Scientist: What is the target here?

Colleague: It is a hemerythrin domain-containing protein from a Myxococcales bacterium, possibly one domain of it. The binder is a 63-residue minibinder. Both the structures and the verdicts we discuss come out of computation; no laboratory measurement stands behind them.

Scientist: Here are the two chains we start from.
Target: MLLTLSTHRRREPPGLVELLEACHQRIRHFIGLCREVARRGDVPGAEVARACADAARYFREALPLHVADEDESIFPRLFGSSAAVDNALATLRVEHAQQEEQVALLLRALEHVRRQPLDERARSQLSAIAVPLEAELEEHLLLEESTIFPVIRDFLSKEAQRSIVDELRARRSSSALAIVNTEAKP
Starting binder: MDDEIEEIKESFIKSILKMIRLLIELFEDNGSVSSDEFIELAARIFKKFKRWKKILKKLRKLE

Predicted complex (target, then binder):
């Protein structure tokens, strides 16, 4: 009882790896949604447009926060752990930069389909971008999950993990404040 | 549009060049390179080339 009164937050927040896994599930969900709305001709146009808007919002607003979590809070604390980890970190950072540009193309394709959900050419362009991006993201996430997550679990102290979680939350609080100025609450 | 495709090509080439540089550094910095690490990075680069070819081919058909 008193444990819940000490914070305005939930009683037991998820740990760092749990937060990252949830982010990875959302990435897989939304890139898969892009592929599916482009592929399926049996979905009403209003639902296609809604799905494109939801996916676009995720990739525009949420994905950059997850990338910043890794580039700014997590990877710097892991650098120097081993040659294998350092090589993976360097590869992952190059891929983050490439993803930023691929996502910009994805966002333009999503906007075309949102505006004209029955346009087969717009859907084909979305598919041509989303399908290979889904494969790229899956390989990217698997490298993180196989190489980075075990290092977090086994070699970062509890204090370091808590400090990282605090940074992740602060990043989202700053972003949420900016979003409130431009959009209604979800 | 052709301008968007050219941006994608330039971005892809830059990323691949950075990854090739990482591959070369495995020889220089370590003195002895793990065959597994080299092969894994090389395979990753090769897979990116294969996907990129498919993207360009599909996007050009739609133009």
């Amino acid at each position: 009882m008193l444990l819940t009164l000490s914070t305005h937050r939930r009683r037991e927040p998820p740990g760092l790896v749990e937060l990252l896994e949830a982010c990875h599930q959302r990435i897989r969900h939304f890139i898969g949604l892009c592929r599916e709305v482009a592929r399926r001709g049996d979905v009403p146009g209003a639902e296609v447009a809604r799905a494109c808007a939801d996916a676009a919002r995720y990739f525009r607003e949420a994905l950059p926060l997850h990338v910043a979590d890794e580039d700014e809070s997590i990877f710097p604390r892991l650098f120097g752990s081993s040659a294998a980890v350092d090589n993976a970190l360097a590869t992952l950072r190059v891929e983050h930069a490439q993803q930023e540009e691929q996502v910009a193309l994805l966002l333009r394709a999503l906007e075309h389909v949102r505006r004209q959900p029955l346009d087969e050419r717009a859907r084909s362009q979305l598919s041509a971008i989303a399908v290979p991006l889904e494969a790229e993201l899956e390989e990217h996430l698997l490298l993180e999950e196989s190489t980075i997550f075990p290092v977090i679990r086994d070699f970062l102290s509890k204090e370091a993990q808590r400090s990282i979680v605090d940074e992740l939350r602060a990043r989202r609080s700053s972003s949420a404040l900016a979003i409130v100025n431009t959009e209604a609450k979800p | 549009m052709d301008d968007e495709i050219e941006e994608i090509k330039e971005s892809f080439i830059k990323s691949i060049l950075k990854m090739i540089r990482l591959l070369i550094e495995l020889f220089e910095d370590n003195g002895s390179v793990s065959s597994d690490e080299f092969i894994e990075l090389a395979a990753r680069i090769f897979k990116k080339f294969k996907r990129w070819k498919k993207i360009l081919k599909k996007l050009r058909k739609l133009e």
What does the site look like?

Colleague: It is nearly all helix. Acids such as E95, E100, E101, E136 and E139 sit among greasy residues such as V94, L105, I129 and P132, with a few positive ones, including R93 and R108. The binder lays two helices across it.

Scientist: The first step combines E4L, L26I and D29E, all in the binder's helix 1. E4 packs on the target's R108 and forms a salt bridge with it, L26 packs on N87, and D29 has no steady contact. Is this set an upgrade over the template?

Colleague: Yes, it's a predicted upgrade, and a large one, so all three carry forward. L4 now packs on the target's L105, A109 and Q125. I26 only grazes N87, and E29 still finds no steady partner. My inference is that greasy contact at position 4 outweighs the lost salt bridge, though the three substitutions aren't separated.

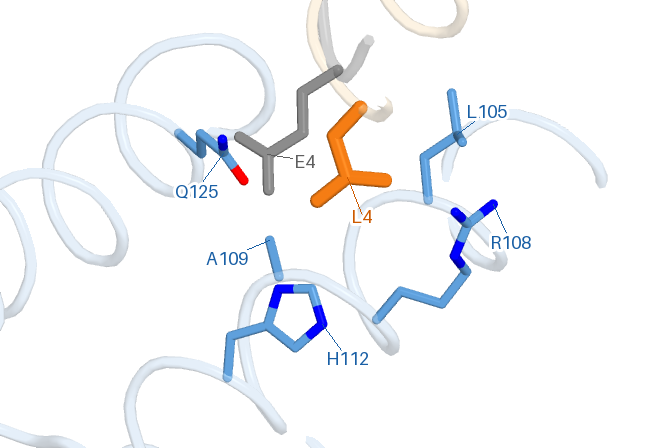
E4L near the target's L105, R108, A109, H112 and Q125, with the old side chain gray, the new one orange and the target blue. In every panel, a dashed line is a polar contact in that particular model; the text goes by what most predictions agree on, which may be fewer bonds.

Scientist: Next come F12M, S15A and M19G, also in helix 1. F12 packs on the target's Q102, I129, P132 and E136, S15 packs on Q98 with a backbone H-bond to it, and M19 packs on V94 and E95. I'm worried this step might wreck binding. Should I be?

Colleague: Yes, binding is predicted to worsen by a wide margin, and the template stays put. M12 keeps only a faint touch on Q102, and G19 has little hold on V94 or Q98. A15 keeps both of S15's contacts. The likely cause is the lost side-chain bulk at 12 and 19, in unknown shares.

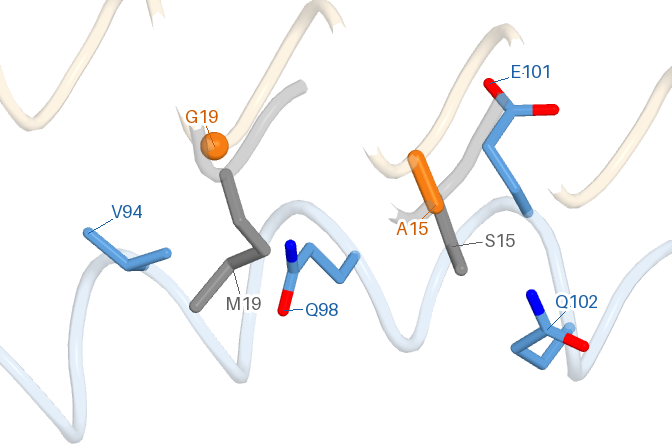
S15A and M19G near the target's V94, Q98, E101 and Q102.

Scientist: Now I8A and S11F in helix 1, with R51T in helix 2. I8 packs on the target's A128 and I129, and S11 brushes Q102 and L105. R51 packs on A135 and E136 and has salt bridges with E136 and E139. If we make these, do we lose affinity?

Colleague: No, we are predicted to gain it, plainly though not hugely, and all three join the template. The binder shifts on the target. F11 packs on E101, A104 and L105, A8 packs on L105, and T51 keeps packing on E136 and adds an H-bond to it. The larger greasy surface at 11 may compensate for the lost salt bridges, but that is inference from a combined step.

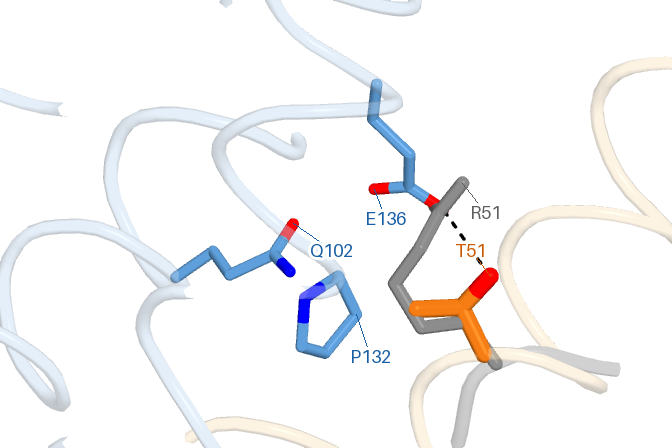
R51T near the target's Q102, P132 and E136.

Scientist: On that template, take A8S, S15D and E37T. A8 packs on the target's L105, S15 packs on E101, and E37, in helix 2, packs on N87 and H-bonds to it. How does the set look for binding?

Colleague: Poor; binding is predicted to deteriorate, so none is kept. S8 and T37 hold the same contacts as before. D15 touches Q98 as well as E101, which probably hurts, because it sets one negative charge beside another. K48 also loses its salt bridge with E95.

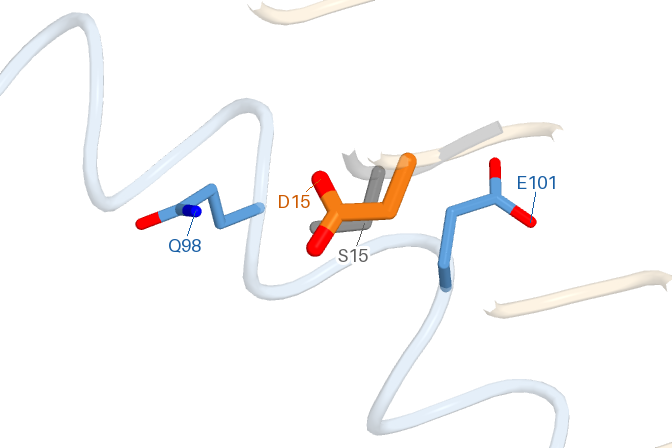
S15D near the target's Q98 and E101.

Scientist: The next step is L4F with F11V. L4 packs on the target's L105, R108, H112 and Q125, and F11 on E101, A104 and L105. Is the pair an upgrade?

Colleague: No, it's a predicted downgrade, and the template is unchanged. F4 actually touches more, adding A109 and I129, so its own contacts don't explain the result. V11 loses A104, and T51 loses its contacts with E136. The smaller side chain at 11 is a plausible culprit, not a proven one.

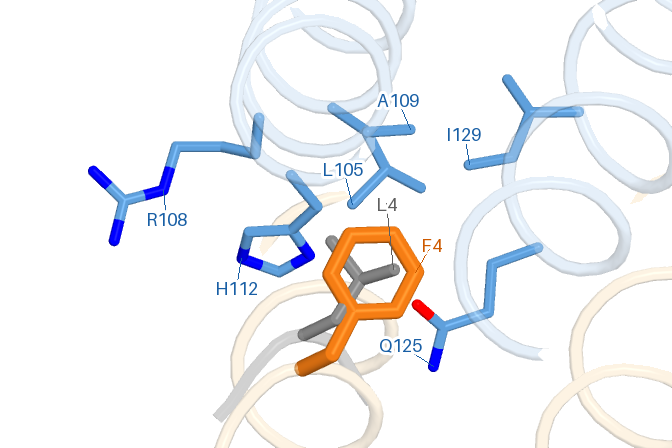
L4F near the target's L105, R108, A109, H112, Q125 and I129.

Scientist: Now three in helix 2: K47N, I55F and L62Y. K47 has a salt bridge with the target's E139, I55 packs on P132, and L62 packs on S124 and Q125 with a backbone H-bond to R121. I'm worried they might wreck binding. Should I be?

Colleague: Yes, binding is predicted to worsen severely, and the template stands. The model never settles on a reliable placement for this variant, so there are no new contacts to interpret. K47N does remove a positive charge that had an acid to pair with, but the blame can't be divided.

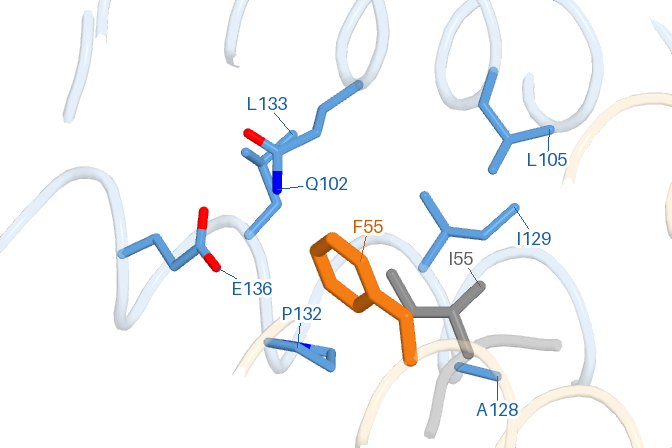
I55F near the target's Q102, L105, A128, I129, P132, L133 and E136.

Scientist: Then K18E and I26M in helix 1, plus E63W in the tail. K18 packs on the target's A97 and E101 and forms salt bridges with E100 and E101. I26 packs on A90, and E63 just grazes R121. If we make these, do we lose affinity?

Colleague: Yes, predicted affinity falls sharply, and the template is retained. E18 has only faint contact with V94 and Q98, M26 moves to N87, and W63 finds nothing steady. Swapping a positive charge for a negative one opposite two acids is the likeliest problem, though it isn't tested alone.

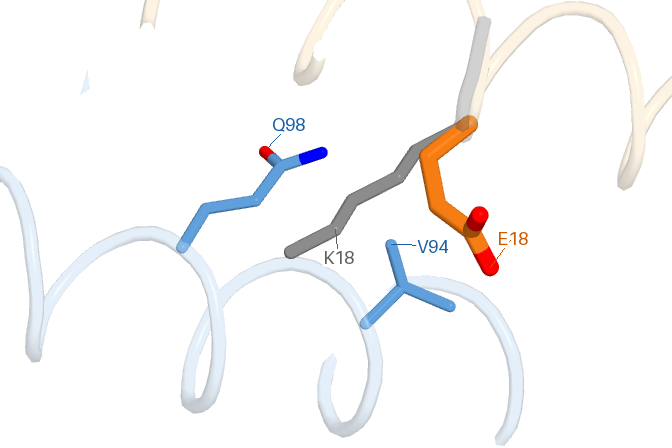
K18E near the target's V94 and Q98.

Scientist: Position 18 again, this time K18P, together with M1E. M1 has no steady contact, and K18 has the packing and salt bridges we just described. How does this step look?

Colleague: Poor; predicted binding deteriorates badly, and the template is kept. P18 barely reaches V94 and both salt bridges are gone, while E1 only brushes R108. L4 also loses L105 and R108. Proline removes the charge and tends to disrupt a helix, so it is the probable cause.

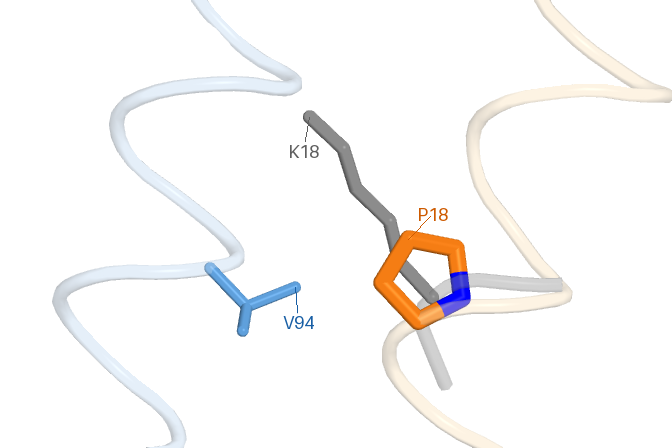
K18P near the target's V94.

Scientist: Now E25K in helix 1 and K48N in helix 2. E25 grazes the target's R93. K48 packs on E95 and Q98 and has a salt bridge with E95. Is this pair an upgrade?

Colleague: Yes, a clear predicted upgrade, and both enter the template. N48 gives up the salt bridge but still packs on Q98 and gains an H-bond to E136. K25 sits near R93, a like charge that should not help by itself. The contacts don't settle which substitution matters; the new H-bond is one possible contributor.

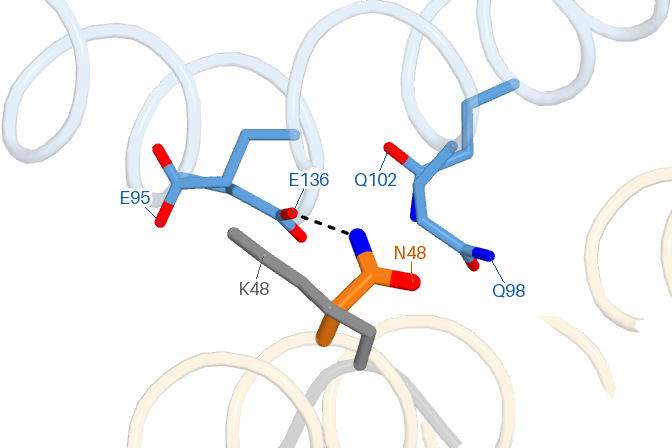
K48N near the target's E95, Q98, Q102 and E136.

Scientist: From there, S15A, R44K and I45V. S15 packs on the target's Q98 and E101, with H-bonds to Q98 from both backbone and side chain. R44 packs on T91 and has a salt bridge with E95, and I45 skims V94. I'm worried about this one too. Should I be?

Colleague: Yes, binding is predicted to worsen, and the template holds. A15 still packs on both residues but loses the H-bonds. K44 keeps T91 without the salt bridge, and V45 behaves like I45. The lost polar contacts at 15 and 44 fit the drop, but can't be ranked.

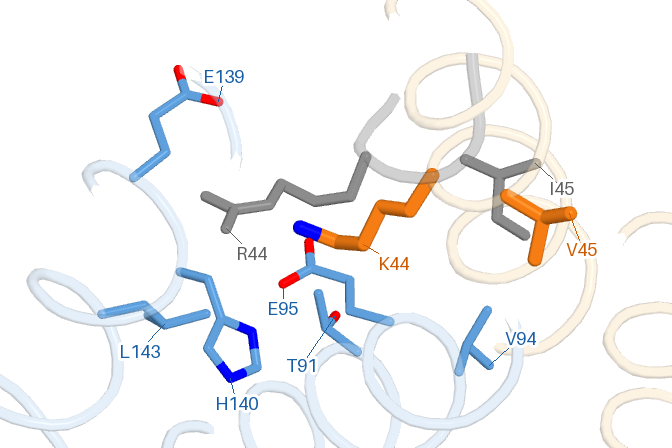
R44K and I45V near the target's T91, V94, E95, E139, H140 and L143.

Scientist: Keep S15A and R44K, but replace I45V with M19G. M19 packs on the target's V94 and Q98. Do we lose affinity?

Colleague: Yes, predicted affinity falls, and the template remains. K44 again lacks the salt bridge with E95, A15 packs only on E101, and G19 barely touches V94 and Q98. Glycine has no side chain to pack, which probably adds to the same losses.

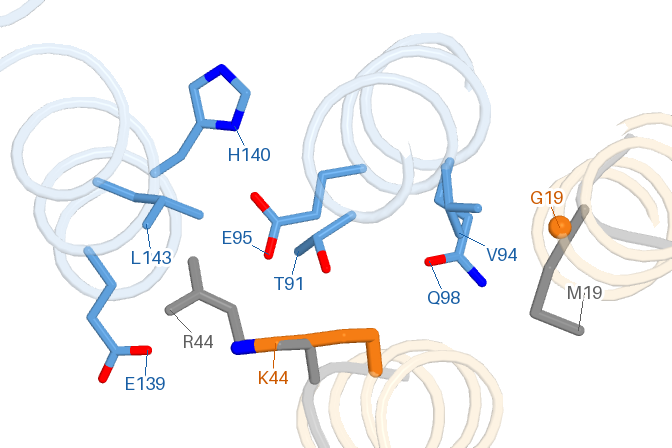
R44K and M19G near the target's T91, V94, E95, Q98, E139, H140 and L143.

Scientist: Next, S35E, E37V and W52F, all in helix 2. S35 touches nothing steadily, E37 packs on the target's N87, and W52 packs on E101 and Q102. How do they look for binding?

Colleague: Poor; a large predicted deterioration, with the template untouched. E35 is still without a contact and V37 still packs on N87. F52 keeps Q102 but loses E101, so the smaller aromatic ring is a reasonable suspect.

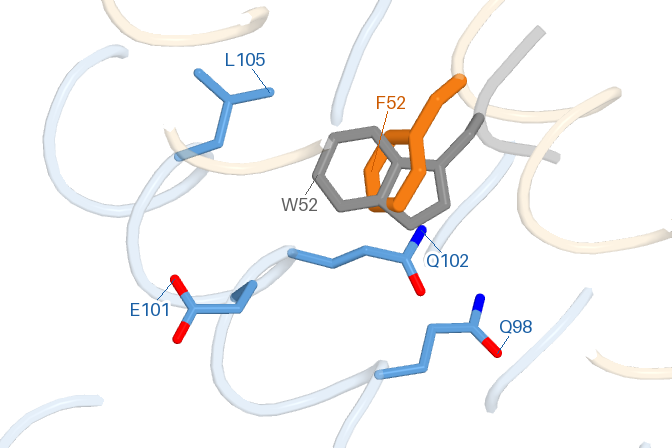
W52F near the target's Q98, E101, Q102 and L105.

Scientist: Now N30H, E40Q and R44K. N30 packs on the target's F79, E40 H-bonds to N87, and R44 has its T91 and E95 contacts. Is this an upgrade?

Colleague: No, it's a predicted downgrade, so the template stays. H30 still packs on F79, and K44 this time keeps both contacts. Q40 loses the H-bond to N87, which could contribute.

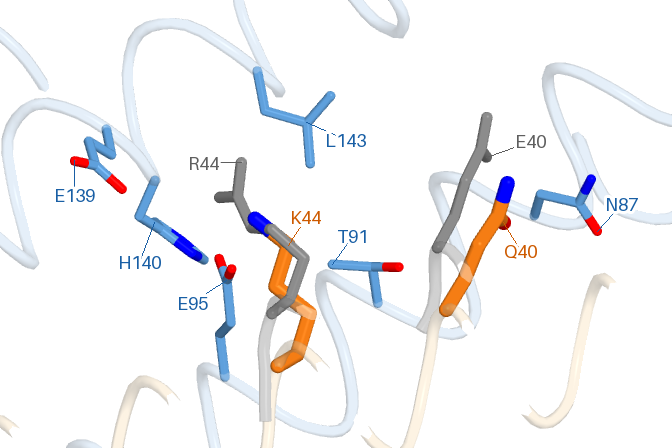
R44K and E40Q near the target's N87, T91, E95, E139, H140 and L143.

Scientist: Suppose E40 is left alone, with just N30H and R44K. Should I still worry about binding?

Colleague: Yes, it is still predicted to worsen, and the template is kept. So E40Q isn't needed for the decline. H30 and K44 both keep their direct contacts, which therefore don't explain it. What disappears is nearby: L23 loses V94, I26 loses R93 and L41 loses T91.

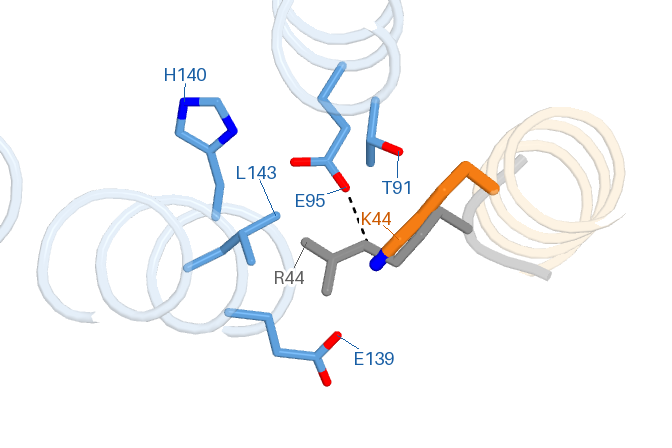
R44K near the target's T91, E95, E139, H140 and L143.

Scientist: Then K18R and L23F in helix 1, with L59N in helix 2. K18 has salt bridges with the target's E100 and E101, L23 packs on V94, and L59 on Q125. If we make these, do we lose affinity?

Colleague: Yes, predicted affinity drops steeply, and the template is unchanged. The binder shifts, R18 keeps only the E101 salt bridge, and F23 and N59 have no steady contacts. Losing two greasy anchors is the likely reason; K18R can't be judged separately.

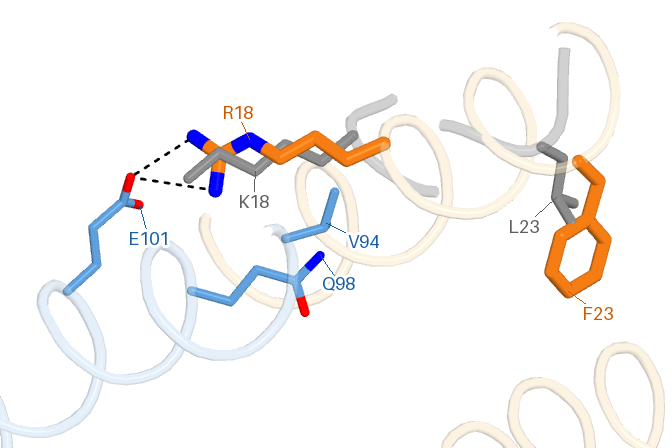
K18R and L23F near the target's V94, Q98 and E101.

Scientist: Which design comes out best overall?

Colleague: The template set by E25K and K48N, which also carries E4L, I8A, S11F, L26I, D29E and R51T. It is predicted to bind far better than the start.
Best design: MDDLIEEAKEFFIKSILKMIRLLIKIFEENGSVSSDEFIELAARIFKNFKTWKKILKKLRKLE

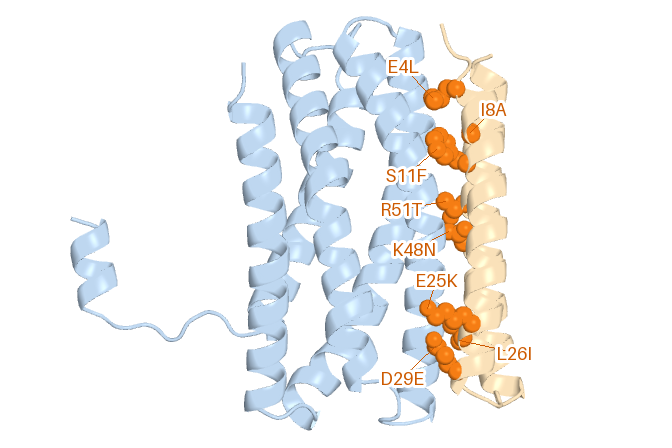
The whole complex, target pale blue and binder pale orange, with side chains that differ from the start as orange spheres.

Scientist: So what does this target want from a binder?

Colleague: The predictions favor a greasy side chain at 4 and a large aromatic at 11, facing the target's L105; leucine and phenylalanine are the best pair seen. They favor lysine at 18, opposite E100 and E101: acid and proline there both come with large losses, and arginine is unresolved. Serine suits 15, beside Q98 and E101, since every step with alanine or aspartate there does worse. M19 and L23 supply packing on V94, and glycine at 19 is best avoided.

In helix 2, arginine at 44 is favored near T91 and E95. All four steps with lysine there fall, though never with lysine alone. Keep W52 by E101 and Q102, and L59 by Q125. Asparagine at 48 and threonine at 51 both reach E136 by H-bond. Broadly, the predictions favor positive or neutral polar groups facing the acids, greasy ones over L105 and V94, and no new negative charge beside E100 and E101. Most of these substitutions are tried in groups, so single-position lessons remain tentative.